Biochemist: How does a nanobody grip a surface where greasy valines and isoleucines lie beside positively charged lysines? That is the problem posed by this site on a PAAR domain-containing protein from Psychrobacter.

The target sequence is: MAAYITVGAKTSHGGTVISGSPHTTHNGIPVARRGDKVICKKCKKVTTILSGDASFIVDGAPIARGGDVTSCGAKLIASQQSFAESDFDVMGVEQAAPLQFPKATL

The starting nanobody is: EVQLVESGGGLVQPGGSLRLSCTASGMVYSESIMGWYRQAPGNQRELAATIIGRTVPQYADSVKGRFTISRDKNTVYLQMNSLKPEDTAVYYCHLLNITRNGDVVEYWGQGTQVTVSS

A model of the two together, with the target as the first chain:
Amino acid sequence: MAAYITVGAKTSHGGTVISGSPHTTHNGIPVARRGDKVICKKCKKVTTILSGDASFIVDGAPIARGGDVTSCGAKLIASQQSFAESDFDVMGVEQAAPLQFPKATL
Amino acid sequence: EVQLVESGGGLVQPGGSLRLSCTASGMVYSESIMGWYRQAPGNQRELAATIIGRTVPQYADSVKGRFTISRDKNTVYLQMNSLKPEDTAVYYCHLLNITRNGDVVEYWGQGTQVTVSS
Repeated sequence: MAAYITVGAKTSHGGTVISGSPHTTHNGIPVARRGDKVICKKCKKVTTILSGDASFIVDGAPIARGGDVTSCGAKLIASQQSFAESDFDVMGVEQAAPLQFPKATL
Repeated sequence: EVQLVESGGGLVQPGGSLRLSCTASGMVYSESIMGWYRQAPGNQRELAATIIGRTVPQYADSVKGRFTISRDKNTVYLQMNSLKPEDTAVYYCHLLNITRNGDVVEYWGQGTQVTVSS
């Protein structure tokens, strides 16, 4: 299991992930993906997540993990734990793709 | 330029409540981070709570379950319940704003004193 990233996660530069999936959450917090935005306090720039887990696609983009890099060279820091299947929430019954990588919840 | 104006501090008894507010004058980006830091005498300034955009709060462990951060446009609130003497500090409003060209600019309020004492 991999340590995935949500909005609010920190980076090695002391940055903060500020965007994520509009539909897929972990404990009510949007999961972050490649292409999501990060405020980097050290570099004083809005940066983007450049890498992710190609085996897990969330709203069209690979999910971000601990150790994935941003455009300023920072690395994402996971809070600690890998996801369990039951930790994902998917908004709406129309979300067919998430059934492949987490179990759907209502 | 952005200026931050805090209000709501004061003296309360242990177990009491206070609500801090901070309004940012000027253009504040919706994905900005607003929050509250606090500094007790002789200590370094430490995070109390932040809110990312309008929906994702984060709290220091020492205040979790007692403090609630919320945001309405350019105004951030901190509801402080079950206050303890250890919460006595100057509370500073904090903003990490974003400019049109993707720069990040940090702003601080002047601070408001919260004193929890019998």

Structural biologist: All the structures and outcomes here are predictions, so a ranking describes a modelled interface and rests on no experiment. Numbering runs sequentially along each chain, not by an antibody scheme. Each variant is compared with its parent, the best design so far, and edits are always in the binder.

Biochemist: What does Leu96→Asp do in CDR3?

Structural biologist: Computed binding goes up, and this variant becomes the parent. Leucine only grazes target Ile39, whereas aspartate lies against target Lys41 and forms a salt bridge. An underused hydrophobic side chain apparently gives way to a useful charge partner.

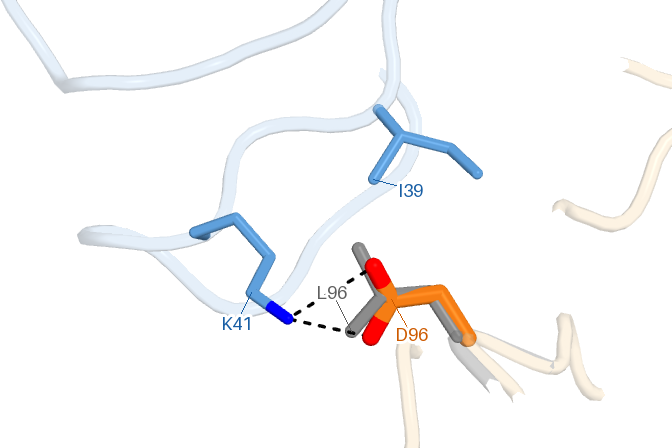
Leu96→Asp beside target Ile39 and Lys41, with the old side chain gray, the new one orange and target residues blue. Dashes in these pictures mark polar contacts in a single prediction; the text goes by what most predictions agree on, which may be fewer bonds.

Biochemist: And Val104→Gly, further along that loop?

Structural biologist: It ranks far lower. Valine rests against target Ile39, Lys44 and Lys45, and its backbone hydrogen-bonds to that of Lys44. With glycine, no reliable binding arrangement emerges. Removing the side chain probably both empties a packing site and loosens the backbone.

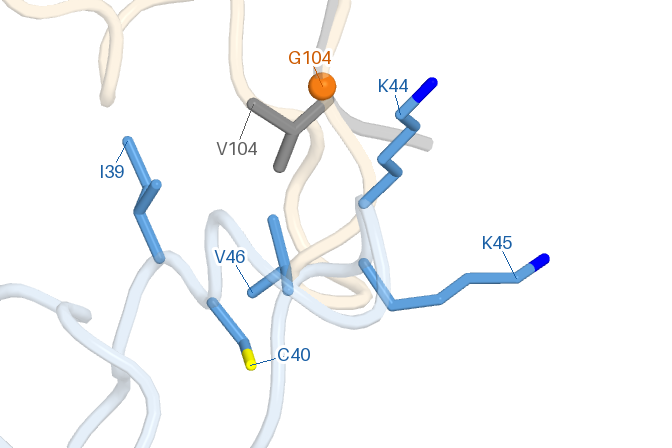
Val104→Gly laid onto the parent's pose, near target Ile39, Lys44 and Lys45.

Biochemist: What about Glu31→Leu + Gly102→Asp?

Structural biologist: The ranking hardly moves, so the parent stays. In CDR1, position 31 trades a salt bridge with target Lys37 for contact with target Ile18. In CDR3, Asp102 keeps glycine's backbone hydrogen bond to target Val46 and adds packing there, while binder Asn101 gains a backbone hydrogen bond to target Lys45. Gains and losses may cancel.

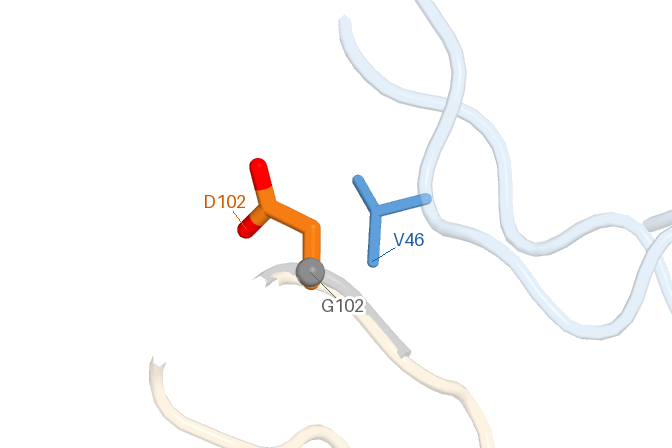
Gly102→Asp beside target Val46.

Biochemist: How does Asp96→Ile + Gly102→Asp fare?

Structural biologist: The modelled interface deteriorates. Ile96 touches target Ile39 and Lys41 but cannot form the salt bridge, while Asp102 again adds packing against target Val46. The lost charge pair is the likelier cause, though this variant changes both positions.

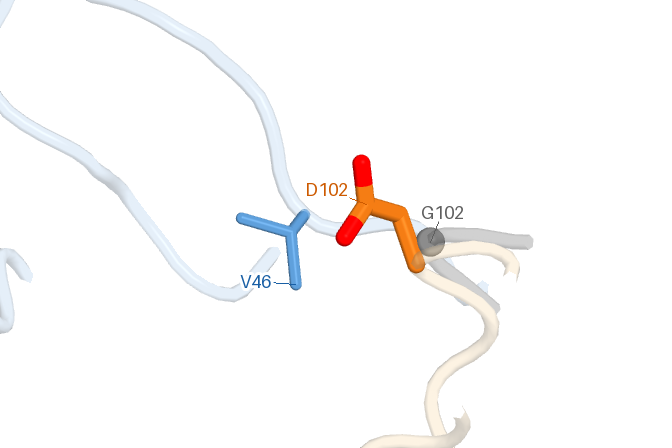
The Gly102→Asp edit of this pair, with target Val46.

Biochemist: What happens with Ile33→Ala + Gly102→Leu?

Structural biologist: Computed binding goes down sharply. Ile33 in CDR1 spans target Thr16, Ile18 and Ile39, and alanine makes no lasting contact. Leu102 keeps the backbone bond and leans on target Val46, and binder Asp103 gains packing against target Lys45. Neither seems to make up for uncovering the hydrophobic patch.

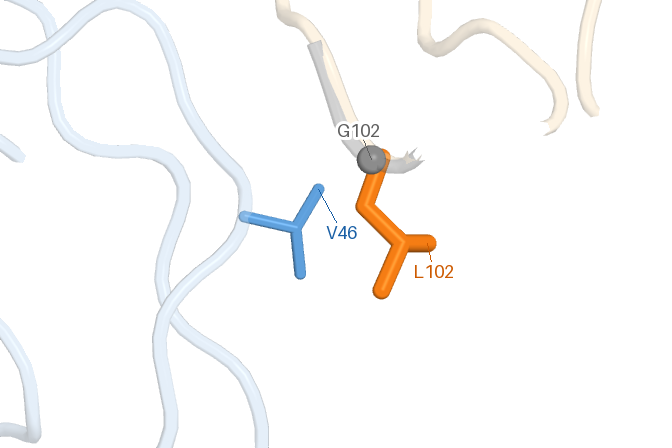
Gly102→Leu next to target Val46.

Biochemist: And Glu31→Leu + Arg54→Glu?

Structural biologist: This ranks higher, and both edits pass into the parent. Leu31 gives up the salt bridge to target Lys37 and merely brushes target Ile18 and Ser19. Position 54, in CDR2, has no consistent contact before or after, so the contacts don't explain the gain. Reversing its charge might suit a lysine-rich site at a distance, but that edit is not isolated.

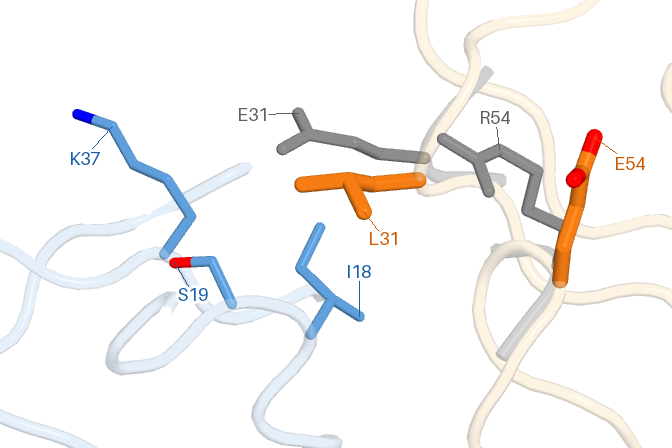
Glu31→Leu + Arg54→Glu, with target Ile18, Ser19 and Lys37.

Biochemist: Where does Gly102→Asn + Val104→Gln land?

Structural biologist: It ranks lower. Both backbone hydrogen bonds survive, Asn102 adds contact with target Val46, and Gln104 reaches target Lys41 as well as valine's partners. More contact need not be better: a flexible, polar glutamine may suit the surface around target Ile39 less well than compact valine.

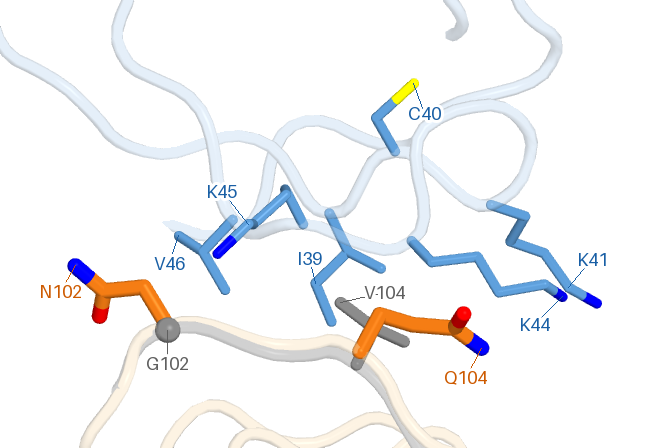
Gly102→Asn + Val104→Gln, with target Ile39, Lys41, Lys44, Lys45 and Val46.

Biochemist: What comes of Leu31→Tyr + Asp96→Leu?

Structural biologist: The modelled interface deteriorates badly. The binder shifts, and Tyr31 leaves target Ile18 and Ser19 to hydrogen-bond with the backbone of target Ala97 and Pro98, resting on Pro98 and Leu99. Binder Tyr29 and Ile98 also pick up target Phe101. Meanwhile Leu96 meets target Ile39 but loses the Lys41 salt bridge, which the new contacts apparently cannot replace.

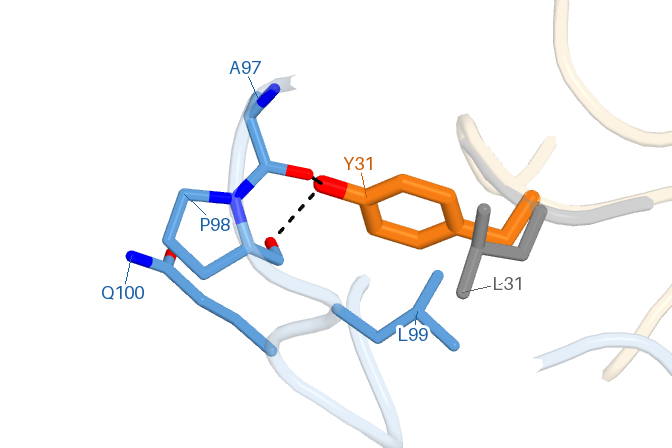
Leu31→Tyr near target Ala97, Pro98 and Leu99, with the parent laid onto the new pose.

Biochemist: How about Ile98→Glu + Gly102→Ser?

Structural biologist: Computed binding falls a long way. Ile98 in CDR3 bridges target Ile39 and Val46, and glutamate keeps only Val46. Ser102 preserves the backbone bond, and binder Val104 gains contact with Val46 too. Placing a charge against hydrophobic side chains is plausibly the main cost.

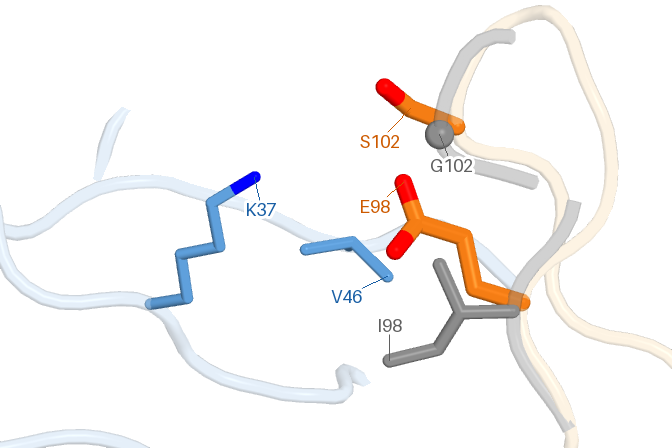
Ile98→Glu + Gly102→Ser near target Lys37 and Val46, with the parent laid onto the new pose.

Biochemist: And Ile33→Phe + Asp103→Asn?

Structural biologist: That ranks far below the parent. The binder moves, and Phe33 retains target Ile39 but loses Thr16 and Ile18. In CDR3, neutral Asn103 forfeits the salt bridge to target Lys45 and only skims it and Lys44. A poorly fitting ring, the missing charge or both could be responsible.

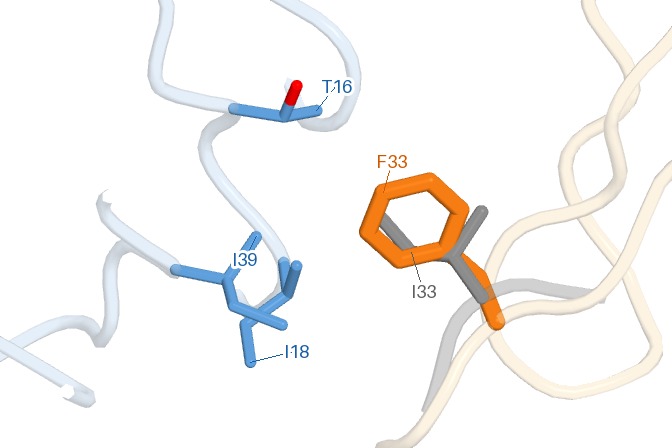
Ile33→Phe with target Thr16, Ile18 and Ile39.

Biochemist: What does Ile52→Leu + Ile98→Leu do?

Structural biologist: Computed binding goes down steeply. Leu98 keeps the same partners, but Leu52 in CDR2 loses target Thr16 while holding Val7 and Ile18. Binder Ile33 loses target Ile18, and binder Gln58 swaps its packing and hydrogen bond at target Gly8 for a hydrogen bond to target Lys10. Leucine and isoleucine differ only in branching, so shape seems important at one or both positions.

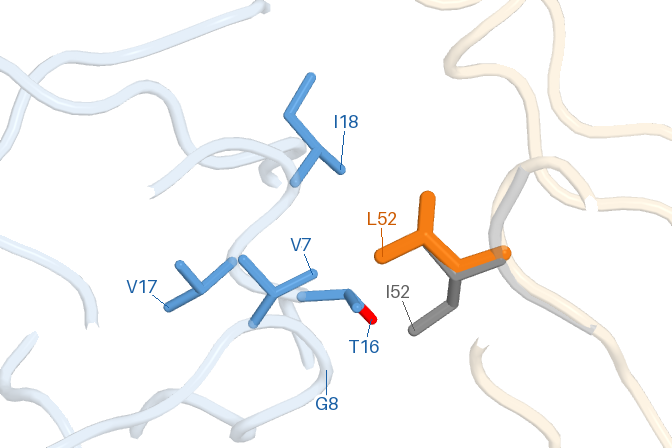
Ile52→Leu near target Val7, Gly8, Thr16 and Ile18, with the parent laid onto the new pose.

Biochemist: What does Gly102→Asp do alone?

Structural biologist: It ranks level with the parent and is not kept. The pose shifts and aspartate adds packing against target Val46, while the backbone hydrogen bond persists. This position appears to contribute mainly through its backbone.

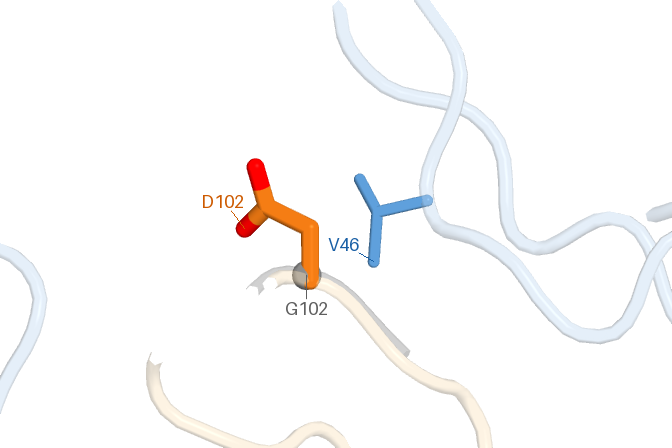
Gly102→Asp beside target Val46, with the parent laid onto the new pose.

Biochemist: And Val56→Leu, in CDR2?

Structural biologist: The modelled interface deteriorates. Both side chains sit against target Val7 and Ile29, so the contacts offer no explanation. The shorter valine may simply fit better.

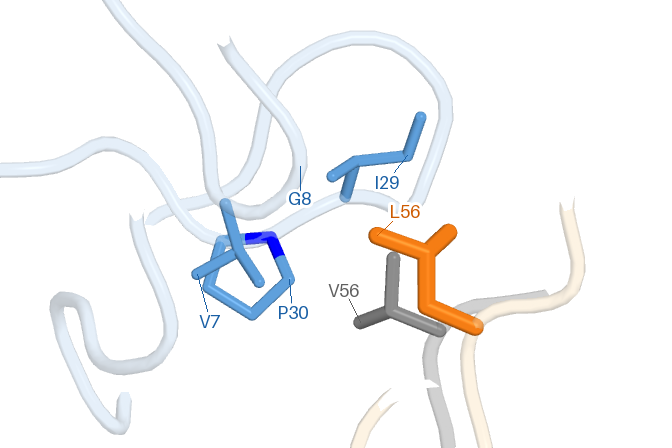
Val56→Leu with target Val7 and Ile29.

Biochemist: How does Ile52→Phe + Gly102→Tyr compare?

Structural biologist: It ranks much lower. The parent's Ile52 nestles against target Val7, Thr16 and Ile18, and Gly102 bonds to the backbone of target Val46, but the variant has no dependable pose. Either ring might crowd the interface, and their effects cannot be separated.

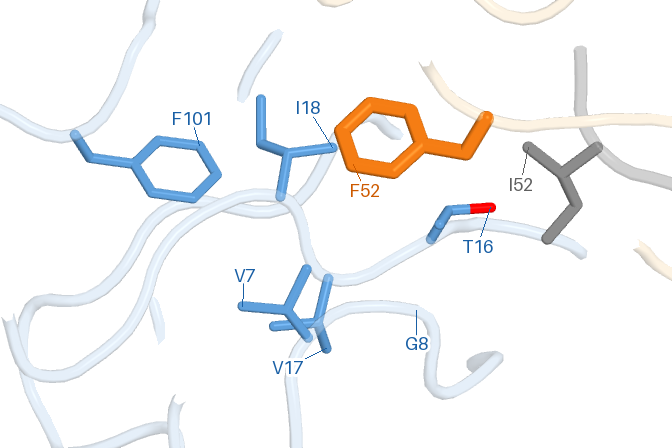
Ile52→Phe with target Val7, Thr16, Ile18 and Phe101.

Biochemist: What about Ser32→Ala, in CDR1?

Structural biologist: Computed binding goes down. Serine has no stable target contact, and alanine gains one with target Ile18. However, the binder shifts and its Asp96 stops packing against target Lys41, so a local gain may be paid for elsewhere.

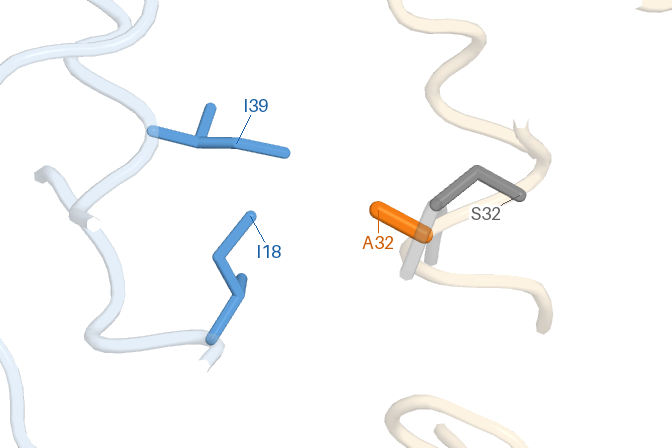
Ser32→Ala near target Ile18 and Ile39.

Biochemist: And Ile98→Val + Glu106→Trp, both in CDR3?

Structural biologist: The modelled interface improves, making this the new parent. Val98 still bridges target Ile39 and Val46. Trp106 replaces a salt bridge to target Lys41 with packing along Lys41 and Lys44, whose hydrocarbon stems can suit an aromatic ring. Binder His94 gains a hydrogen bond to Lys41 and binder Val104 reaches target Val46, although binder Ile52 loses target Thr16. Better enclosure of Lys41 may explain the gain, but neither edit can take sole credit.

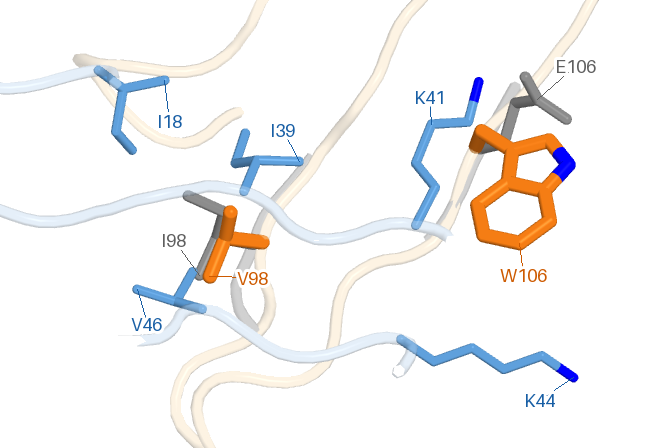
Ile98→Val + Glu106→Trp with target Ile39, Lys41, Lys44 and Val46.

Biochemist: What follows from Val56→Tyr + Asp96→Ile?

Structural biologist: Computed binding drops heavily. Tyr56 keeps target Val7 and adds Pro30. Ile96 touches target Ile39 and Lys41 without a salt bridge. Binder His94 also loses its bond to Lys41, and binder Val104 its contact with target Val46. Those losses probably outweigh anything the ring adds.

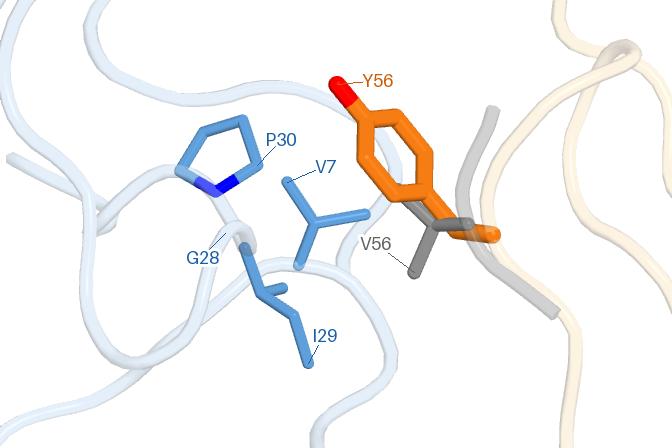
Val56→Tyr with target Val7, Ile29 and Pro30.

Biochemist: And Asp96→Ile by itself?

Structural biologist: It ranks far lower, so the parent stands. Isoleucine contacts only target Ile39, the Lys41 salt bridge disappears, and binder His94 and Val104 suffer the same losses as before. This edit alone suffices for a large drop, suggesting that aspartate both pairs with the lysine and helps position its neighbours.

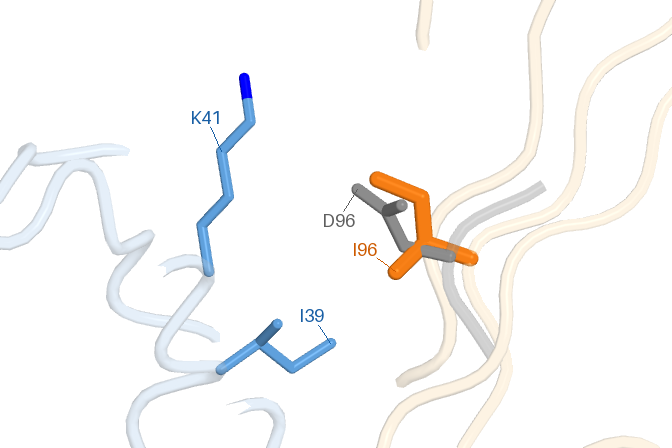
Asp96→Ile beside target Ile39 and Lys41.

Biochemist: Which design comes out best overall?

Structural biologist: The one carrying Glu31→Leu + Arg54→Glu + Leu96→Asp + Ile98→Val + Glu106→Trp. It ranks far higher than the start, and its interface is predicted with confidence.

Its sequence is: EVQLVESGGGLVQPGGSLRLSCTASGMVYSLSIMGWYRQAPGNQRELAATIIGETVPQYADSVKGRFTISRDKNTVYLQMNSLKPEDTAVYYCHLDNVTRNGDVVWYWGQGTQVTVSS

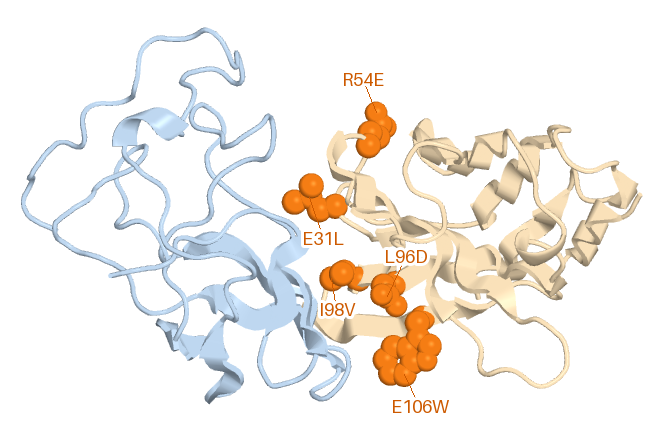
The whole final complex, with the target pale blue, the binder pale orange and side chains that differ from the start as orange spheres.

Biochemist: So what does this target want from a binder?

Structural biologist: The predictions favor well-placed partners for its lysines. Binder Asp96 pairs with target Lys41, supported by a hydrogen bond from His94 and the ring of Trp106, while binder Asp103 pairs with target Lys45. Binder positions 102 and 104 bond backbone to backbone with target Val46 and Lys44, and a side chain at 102 brings no evident benefit.

Over target Val7, Ile18, Ile39 and Val46, the predictions favor compact, beta-branched hydrophobic residues on the binder: isoleucine at 33 and 52, valine at 56 and 104, and valine or isoleucine at 98. Binder Leu31 adds contact with target Ile18, and binder Gln58 bonds to the backbone of target Gly8.

They disfavor a hydrophobic residue at binder position 96, glycine at 104, leucine at 56 and alanine at 32. Less certainly, because the edits come in pairs, they also argue against shrinking 33, putting rings at 33 or 52, neutralizing 103, or making 98 or 104 polar.